The binder covers a patch of a bacterial DUF6036 domain-containing protein where helices, strands and loops meet, and where hydrophobic side chains lie among charged ones. All structures and outcomes described here are model predictions, and none has been measured in an experiment.

Target sequence: MKAVSKQTVFEFLERLGSRYPRSETLSLLGGSAMLLLGSLRETMDIDYVGDDIHKNEFQILIEEIANELGLDTEAVPIDRFIPLPEGNEQRKIQIGQFGKVTVYVIDPYSIALSKLDRGSDRDLEDIIFLIQRDQIAAEELERITKDSLSHAGKFDFHPEILDHLRLLKARMK

The starting design, a helical minibinder of 68 residues: MLESILEELREAFADGDEEEIDLLVVGLKFKGFSKEYAEKVKRAAEERNKKEFERALELVREEFRRMQ

This is the structural model for those sequences.
């Protein structure tokens, strides 16, 4: 599978909007979301909010278009893996209207939280990118992280997530 | 956190619960584990190959140690 660029994401979205005949919402996350927010880092997949257990007509079309473009896609039931912050639905960012499909990037604080959880060097760089672009505020991310620790889930946070936060702060000084 | 996920994978494998395995495999990738190792877990489960399944879980555990 080839790396996914911003141009590839838009080509995917344009095909999806031209073919899907009903009103629908697509919410992107992961590397493709970062690309749409202005990152230059290519990704391997187009990840979207959903699950693969009971694929609907929309998801089947998503996979068909991905196959045409030689891409991987993945439906991610993100709320099964991290506690989503309060207000996340209100903070999602509309990318555009592609036919009857409304495309969003999920809440940038949710994106940042998932990256802080993983805590790799690239993840921390991506969080800094979001801060530098004024998509999130470092103090608010800290508050959200600590609040989210009180909402246990099936895939609880990395036990060192507060150390990842410390490392993030150190990189910003 | 990892040992809990691995235990759930073993339980789902024993139960033949492919939907739970698929969910847990997406979870591994979301948490930053390599796509290669996560897909090995999924393929081994689809083939009902316990030896390869346990091998794939060990690859994930080894990766976690490197991430520490």

Each mutant is made from the current lead, initially this design, and compared with it. Swaps are always in the binder.

## Positions 26 and 30

The first mutant changes V to L at position 26 and F to H at position 30, both in helix 2. V26 rests against the target's E74, V76 and F81, and F30 against its V76, I78, F81, I82 and S114. Predicted affinity decreases sharply. No reliable complex emerges, perhaps because polar histidine suits that hydrophobic pocket poorly, though either swap could be responsible.

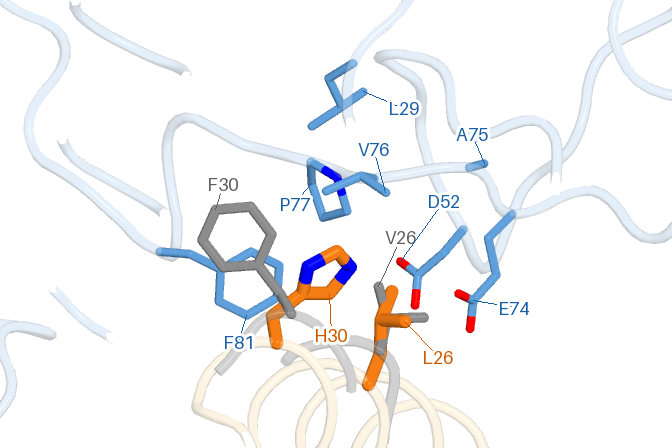
The swaps to L26 and H30, with old side chains gray, new ones orange and target residues, including E74, V76 and F81, blue. Only one of the repeated predictions is pictured each time, with dashes for its possible hydrogen bonds; some don't hold up in repeat predictions, and the text doesn't count them.

## Positions 24 and 31

Also in helix 2, L to V at position 24 accompanies K to G at position 31. L24 touches the target's K154 and F155, while K31 forms a salt bridge with its D117 and hydrogen bonds to its backbone at F81, F155 and D156. The mutant ranks far lower and cannot be placed with confidence. Glycine offers none of lysine's side-chain bonds and may also loosen the helix.

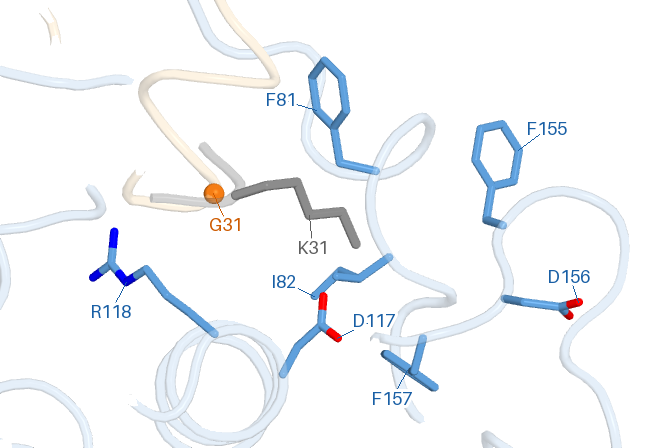
K to G at position 31, near target F81, D117, F155 and D156.

## Positions 8 and 31

E to W at position 8, in helix 1, is paired with K to R at position 31. The old residues form salt bridges with the target's K154 and D117, respectively. Together the swaps are predicted to diminish binding greatly. The binding geometry becomes uncertain, so keeping a positive charge at 31 is not enough in this combination.

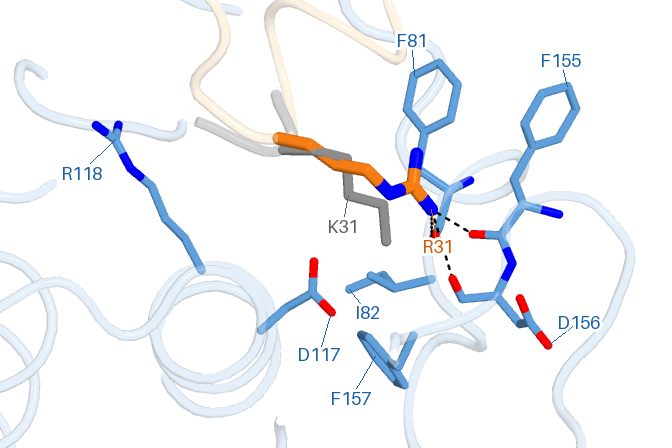
K to R at position 31, beside target D117, F155 and D156.

## Positions 1 and 30

This mutant takes M to R at position 1 and F to W at position 30. The terminal M1 lies against the target's H158 and P159, and F30 occupies the pocket. The modelled interaction gets much weaker, with no dependable pose. Tryptophan may be too bulky, although its effect is not separated from arginine's.

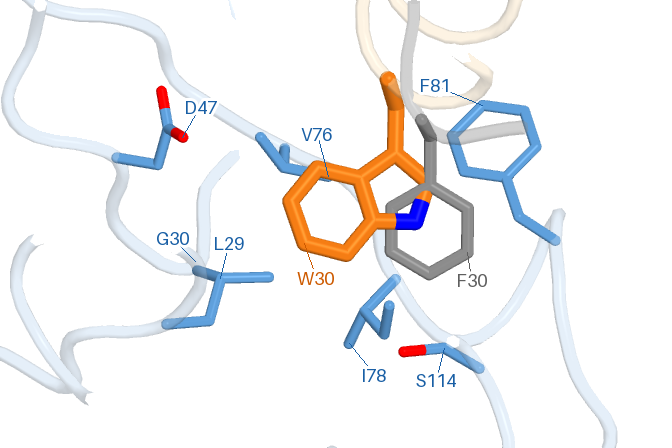
F to W at position 30, among target V76, I78, F81 and S114.

## Position 8

A single swap, E to R at position 8, reverses the charge of the residue paired with the target's K154. It comes out ahead in the prediction and becomes the current lead.

R8 now pairs with the target's D156, which also gains a hydrogen bond from binder S4, while binder M1 reaches target D156 and F157. The binder's I5 and L24 leave target F155, and its E20 loses a salt bridge to target K154. Helix 1 appears to settle around a new, acidic partner.

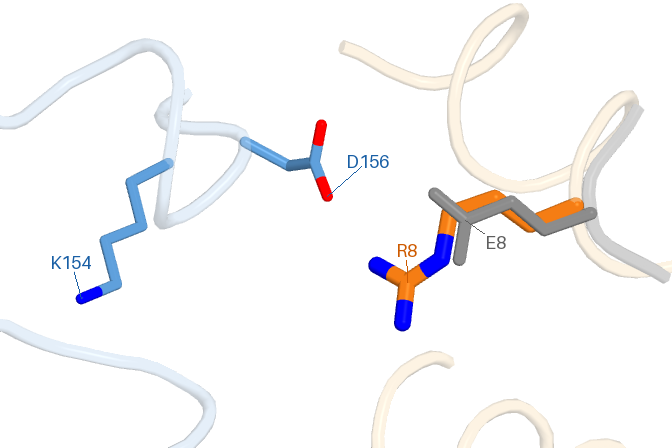
E to R at position 8, with target K154 and D156.

## Positions 1 and 22

Next come M to Y at position 1 and D to M at position 22, in helix 2. M1 touches the target's D156, F157 and H158, and D22 its I53. Predicted affinity is essentially unchanged, and neither swap is kept. Y1 adds target P159 and M22 adds target D52, but binder V26 and F30 lose touch with target D52 and L29, respectively, possibly offsetting the gains.

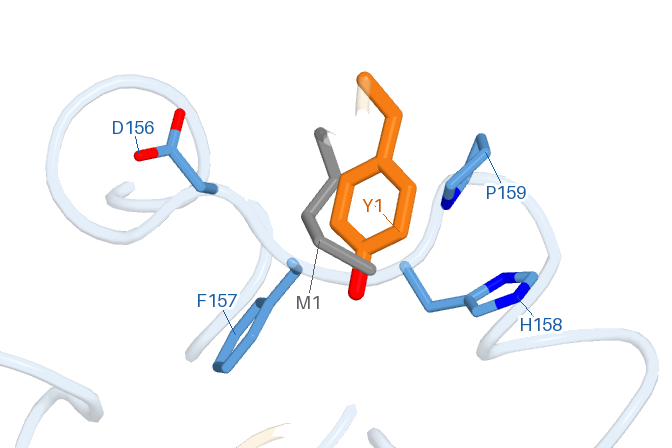
M to Y at position 1, alongside target D156, F157, H158 and P159.

## Positions 5 and 30

I to K at position 5, in helix 1, joins F to W at position 30. I5 leans on the target's D156, and F30 fills the pocket. The mutant falls far behind in the prediction.

K5 forms a salt bridge with target D156 while binder R8 and S4 lose their bonds to it, suggesting competition for one partner. W30 stays in the pocket but no longer meets target I82. Either change could account for the decline.

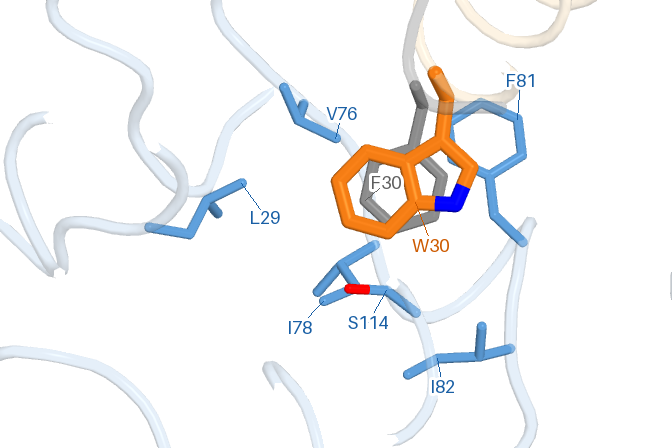
F to W at position 30, surrounded by target V76, I78, F81 and I82.

## Positions 20 and 26

Helix 2 receives E to Y at position 20 and V to K at position 26. E20 has no stable partner on the target, whereas V26 touches its D52, E74 and F81. Predicted affinity increases, and both swaps enter the current lead.

Y20 makes no lasting contact. K26 forms salt bridges with the target's D52 and E74, hydrogen bonds to its A75 backbone and lies along P77 and F81. Lysine plausibly suits this spot because its hydrocarbon stem can pack while its charged tip reaches the acids.

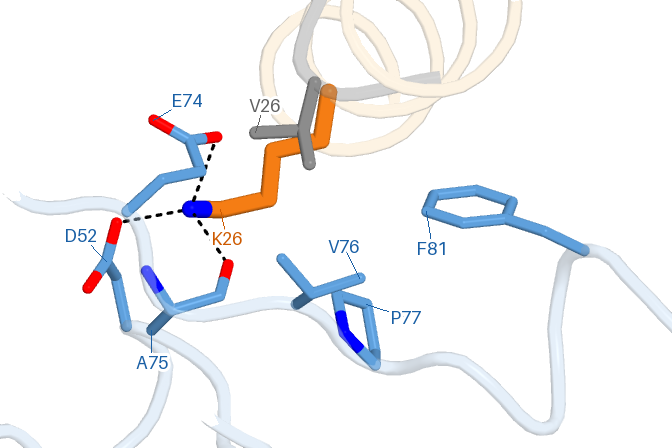
V to K at position 26, near target D52, E74, A75 and F81.

## Position 20

Y to E at position 20 restores the original residue where tyrosine has no consistent target contact. The mutant ranks about level, so the current lead keeps Y20. E20 also lacks a steady partner, though binder S4 regains its hydrogen bond to target D156. This points to K26 as the source of the preceding gain.

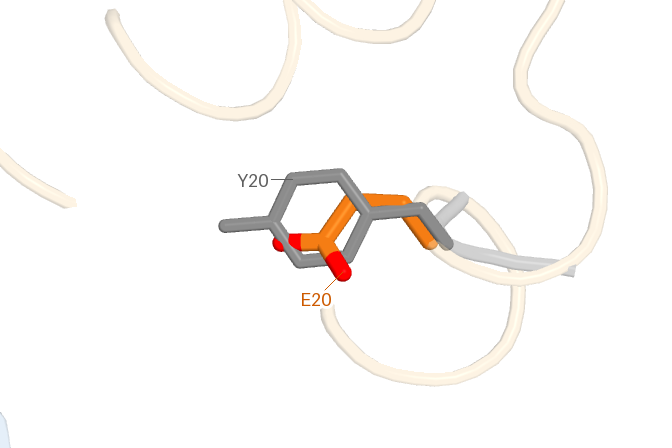
Y to E at position 20, with no target residue close enough to draw.

## Position 26

K to I at position 26 replaces the side chain bridging the target's D52 and E74. The modelled interaction gets weaker. I26 still touches both acids and target F81, but the salt bridges and backbone hydrogen bond are gone, suggesting that packing alone cannot replace them.

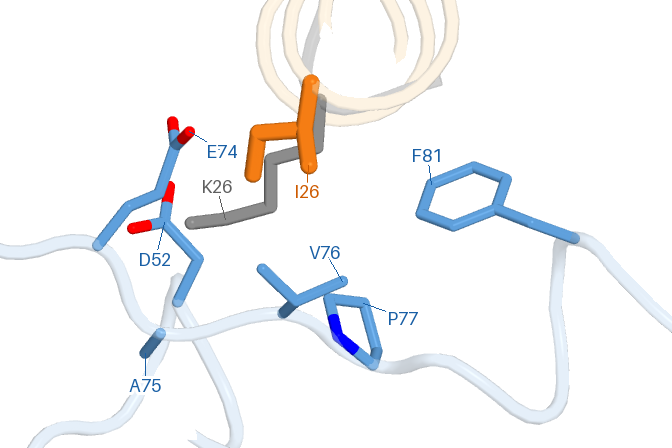
K to I at position 26, facing target D52, E74 and F81.

## Positions 31 and 32

K to W at position 31 comes with G to W at position 32, in the following loop. K31 bonds to the target's D117 and its backbone at F155 and D156, while G32 only grazes its R118. This pair is predicted to diminish binding severely. No convincing pose remains, possibly because two large rings crowd the site while lysine's bonds disappear.

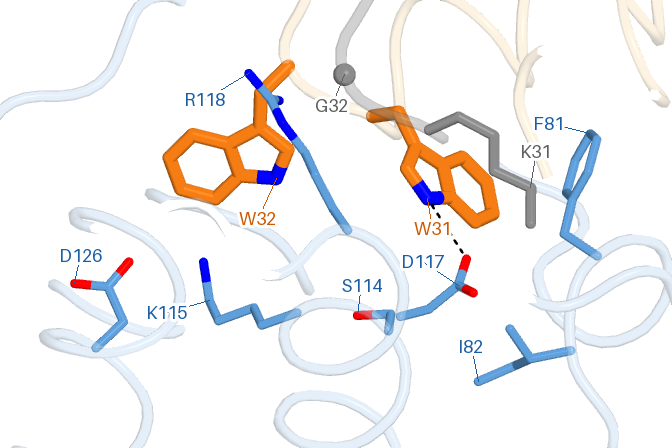
The swaps to W31 and W32, near target S114, D117 and R118.

## Positions 23 and 26

Here the swaps are L to M at position 23 and K to R at position 26. From helix 2, L23 contacts the target's R80 and F81, and K26 pairs with its D52 and E74. The mutant ranks much lower. Although both swaps are conservative, there is no trustworthy pose whose contacts could explain the loss.

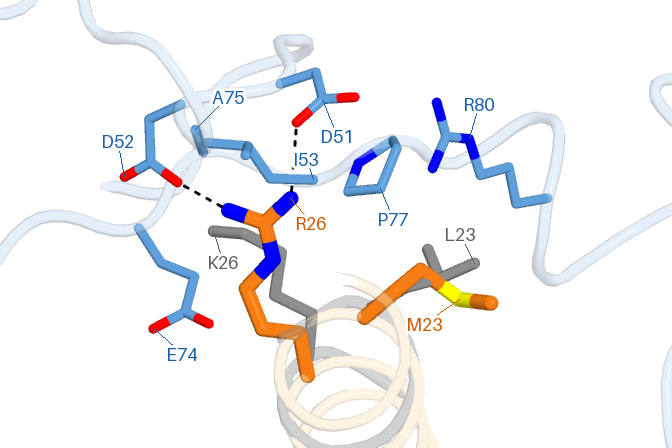
The swaps to M23 and R26, with target D52, I53, E74 and R80.

## Positions 26 and 31

K to F at position 26 and K to E at position 31 alter the partners of the target's D52 and E74, and of its D117, respectively. Predicted affinity decreases steeply, and the binder's placement is unresolved. Neither new residue can form a salt bridge with an acid, and E31 would probably repel target D117.

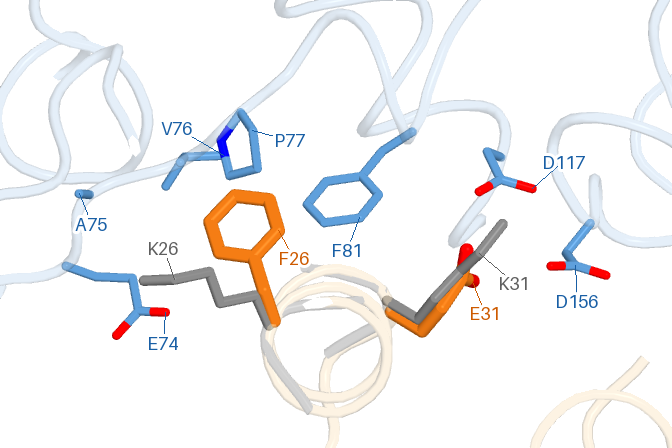
The swaps to F26 and E31, laid onto the earlier design's pose near target E74, F81 and D117.

## Positions 30 and 31

F to L at position 30 is combined with K to D at position 31. F30 sits in the pocket, and K31 pairs with target D117. The mutant comes out far behind in the prediction, without a well-defined complex. An underfilled pocket and repulsion between acids could both contribute.

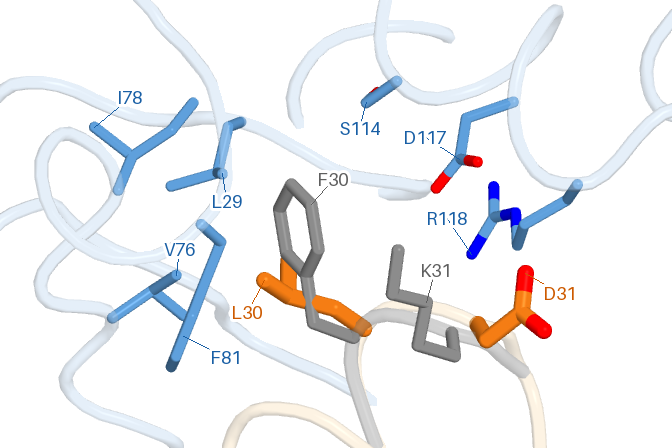
The swaps to L30 and D31, laid onto the earlier design's pose beside target V76, F81 and D117.

## Position 30

F to M at position 30 is made alone. F30 contacts the target's L29, V76, I78, F81, I82 and S114, and makes a backbone hydrogen bond to its R118. The modelled interaction gets far weaker.

Of those partners, M30 retains only V76 and F81, and binder K26 and K29 also lose some packing. Hydrophobicity alone seems insufficient, as the flexible methionine probably cannot fill the space the way a flat ring does.

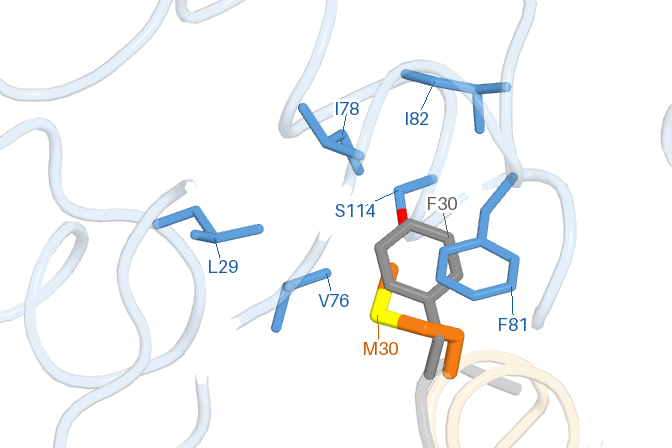
F to M at position 30, amid target V76, I78, F81, I82 and S114.

## Positions 26 and 30 revisited

K to R at position 26 now accompanies F to M at position 30, changing the partner of target D52 and E74 along with the pocket residue. The mutant ranks far lower and has no reliable pose. Since M30 is already costly alone, this says little about arginine.

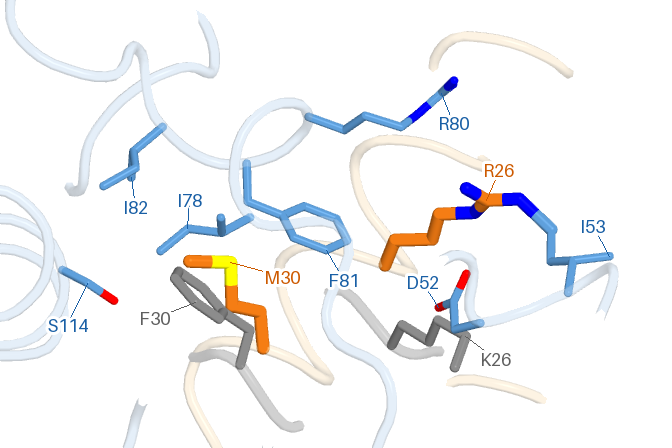
The swaps to R26 and M30, near target D52, I78, F81 and I82.

## Positions 4 and 26

S to N at position 4, in helix 1, is tried with K to Y at position 26. S4 just brushes the target's D156, while K26 bridges its D52 and E74. Predicted affinity decreases greatly. With the pose uncertain, loss of the lysine's charge is a plausible but unisolated cause.

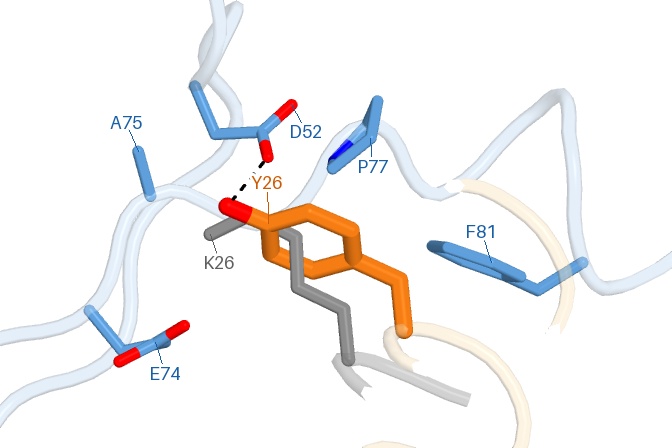
K to Y at position 26, beside target D52, E74, A75 and F81.

## Positions 27 and 67

G to L at position 27, in helix 2, is paired with M to R at position 67, in helix 4. G27 scarcely reaches the target's F81, and M67 has no persistent target contact. The pair is predicted to boost binding, making this mutant the current lead.

L27 packs against target F81, while R67 finds no steady partner. Leucine may fill a gap and stabilize the helix, although neither swap is tested alone.

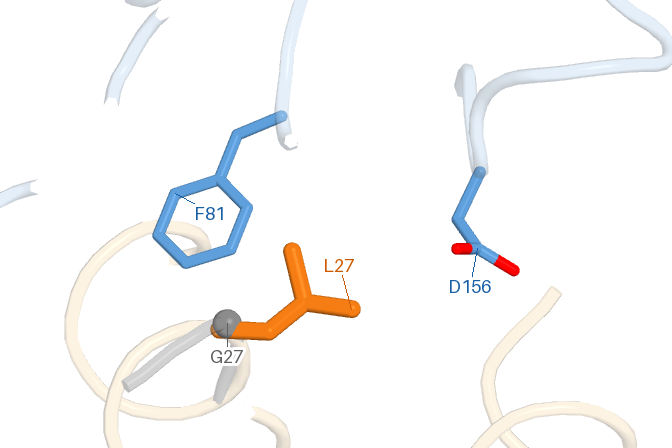
G to L at position 27, with target F81 and D156.

## The resulting design

The best design overall carries R8, Y20, K26, L27 and R67. It ranks far higher than the starting design, and its interface is predicted with confidence.

Final sequence: MLESILERLREAFADGDEEYIDLLVKLLKFKGFSKEYAEKVKRAAEERNKKEFERALELVREEFRRRQ

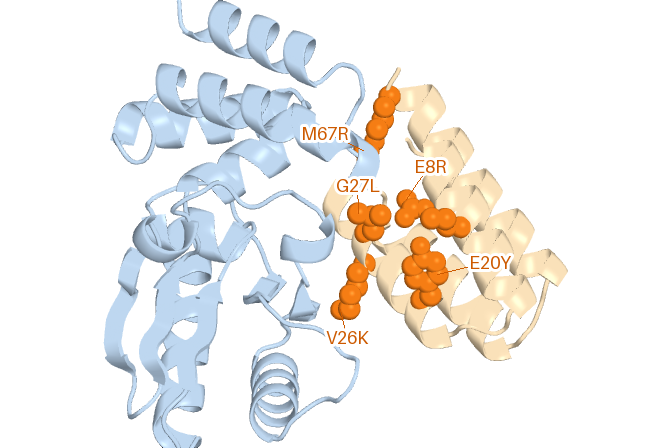
The whole final complex, with the target pale blue, the binder pale orange and side chains that differ from the start as orange spheres.

The predictions favor a hydrophobic centre flanked by positive charges. At the centre, binder F30 fills the pocket formed by the target's V76, I78, F81, I82 and S114, while leucines at binder positions 23 and 27 cover target F81. Around it, the favored binder residues are K26 for the target's D52, E74 and A75 backbone, K31 for its D117 and D156 backbone, and R8 for the D156 side chain. Binder K29 and K35, never varied, add salt bridges to target E74 and to target D45 and D72, respectively.

The predictions argue against methionine at 30 and an aliphatic residue in place of K26. Every mutant that replaces F30 or K31 ranks far lower, as does each with arginine or an aromatic residue at 26, although nearly all carry a second swap. Positions 1, 20 and 22 appear to tolerate some change, but at 26, 30 and 31 even chemically similar substitutes are best treated with caution.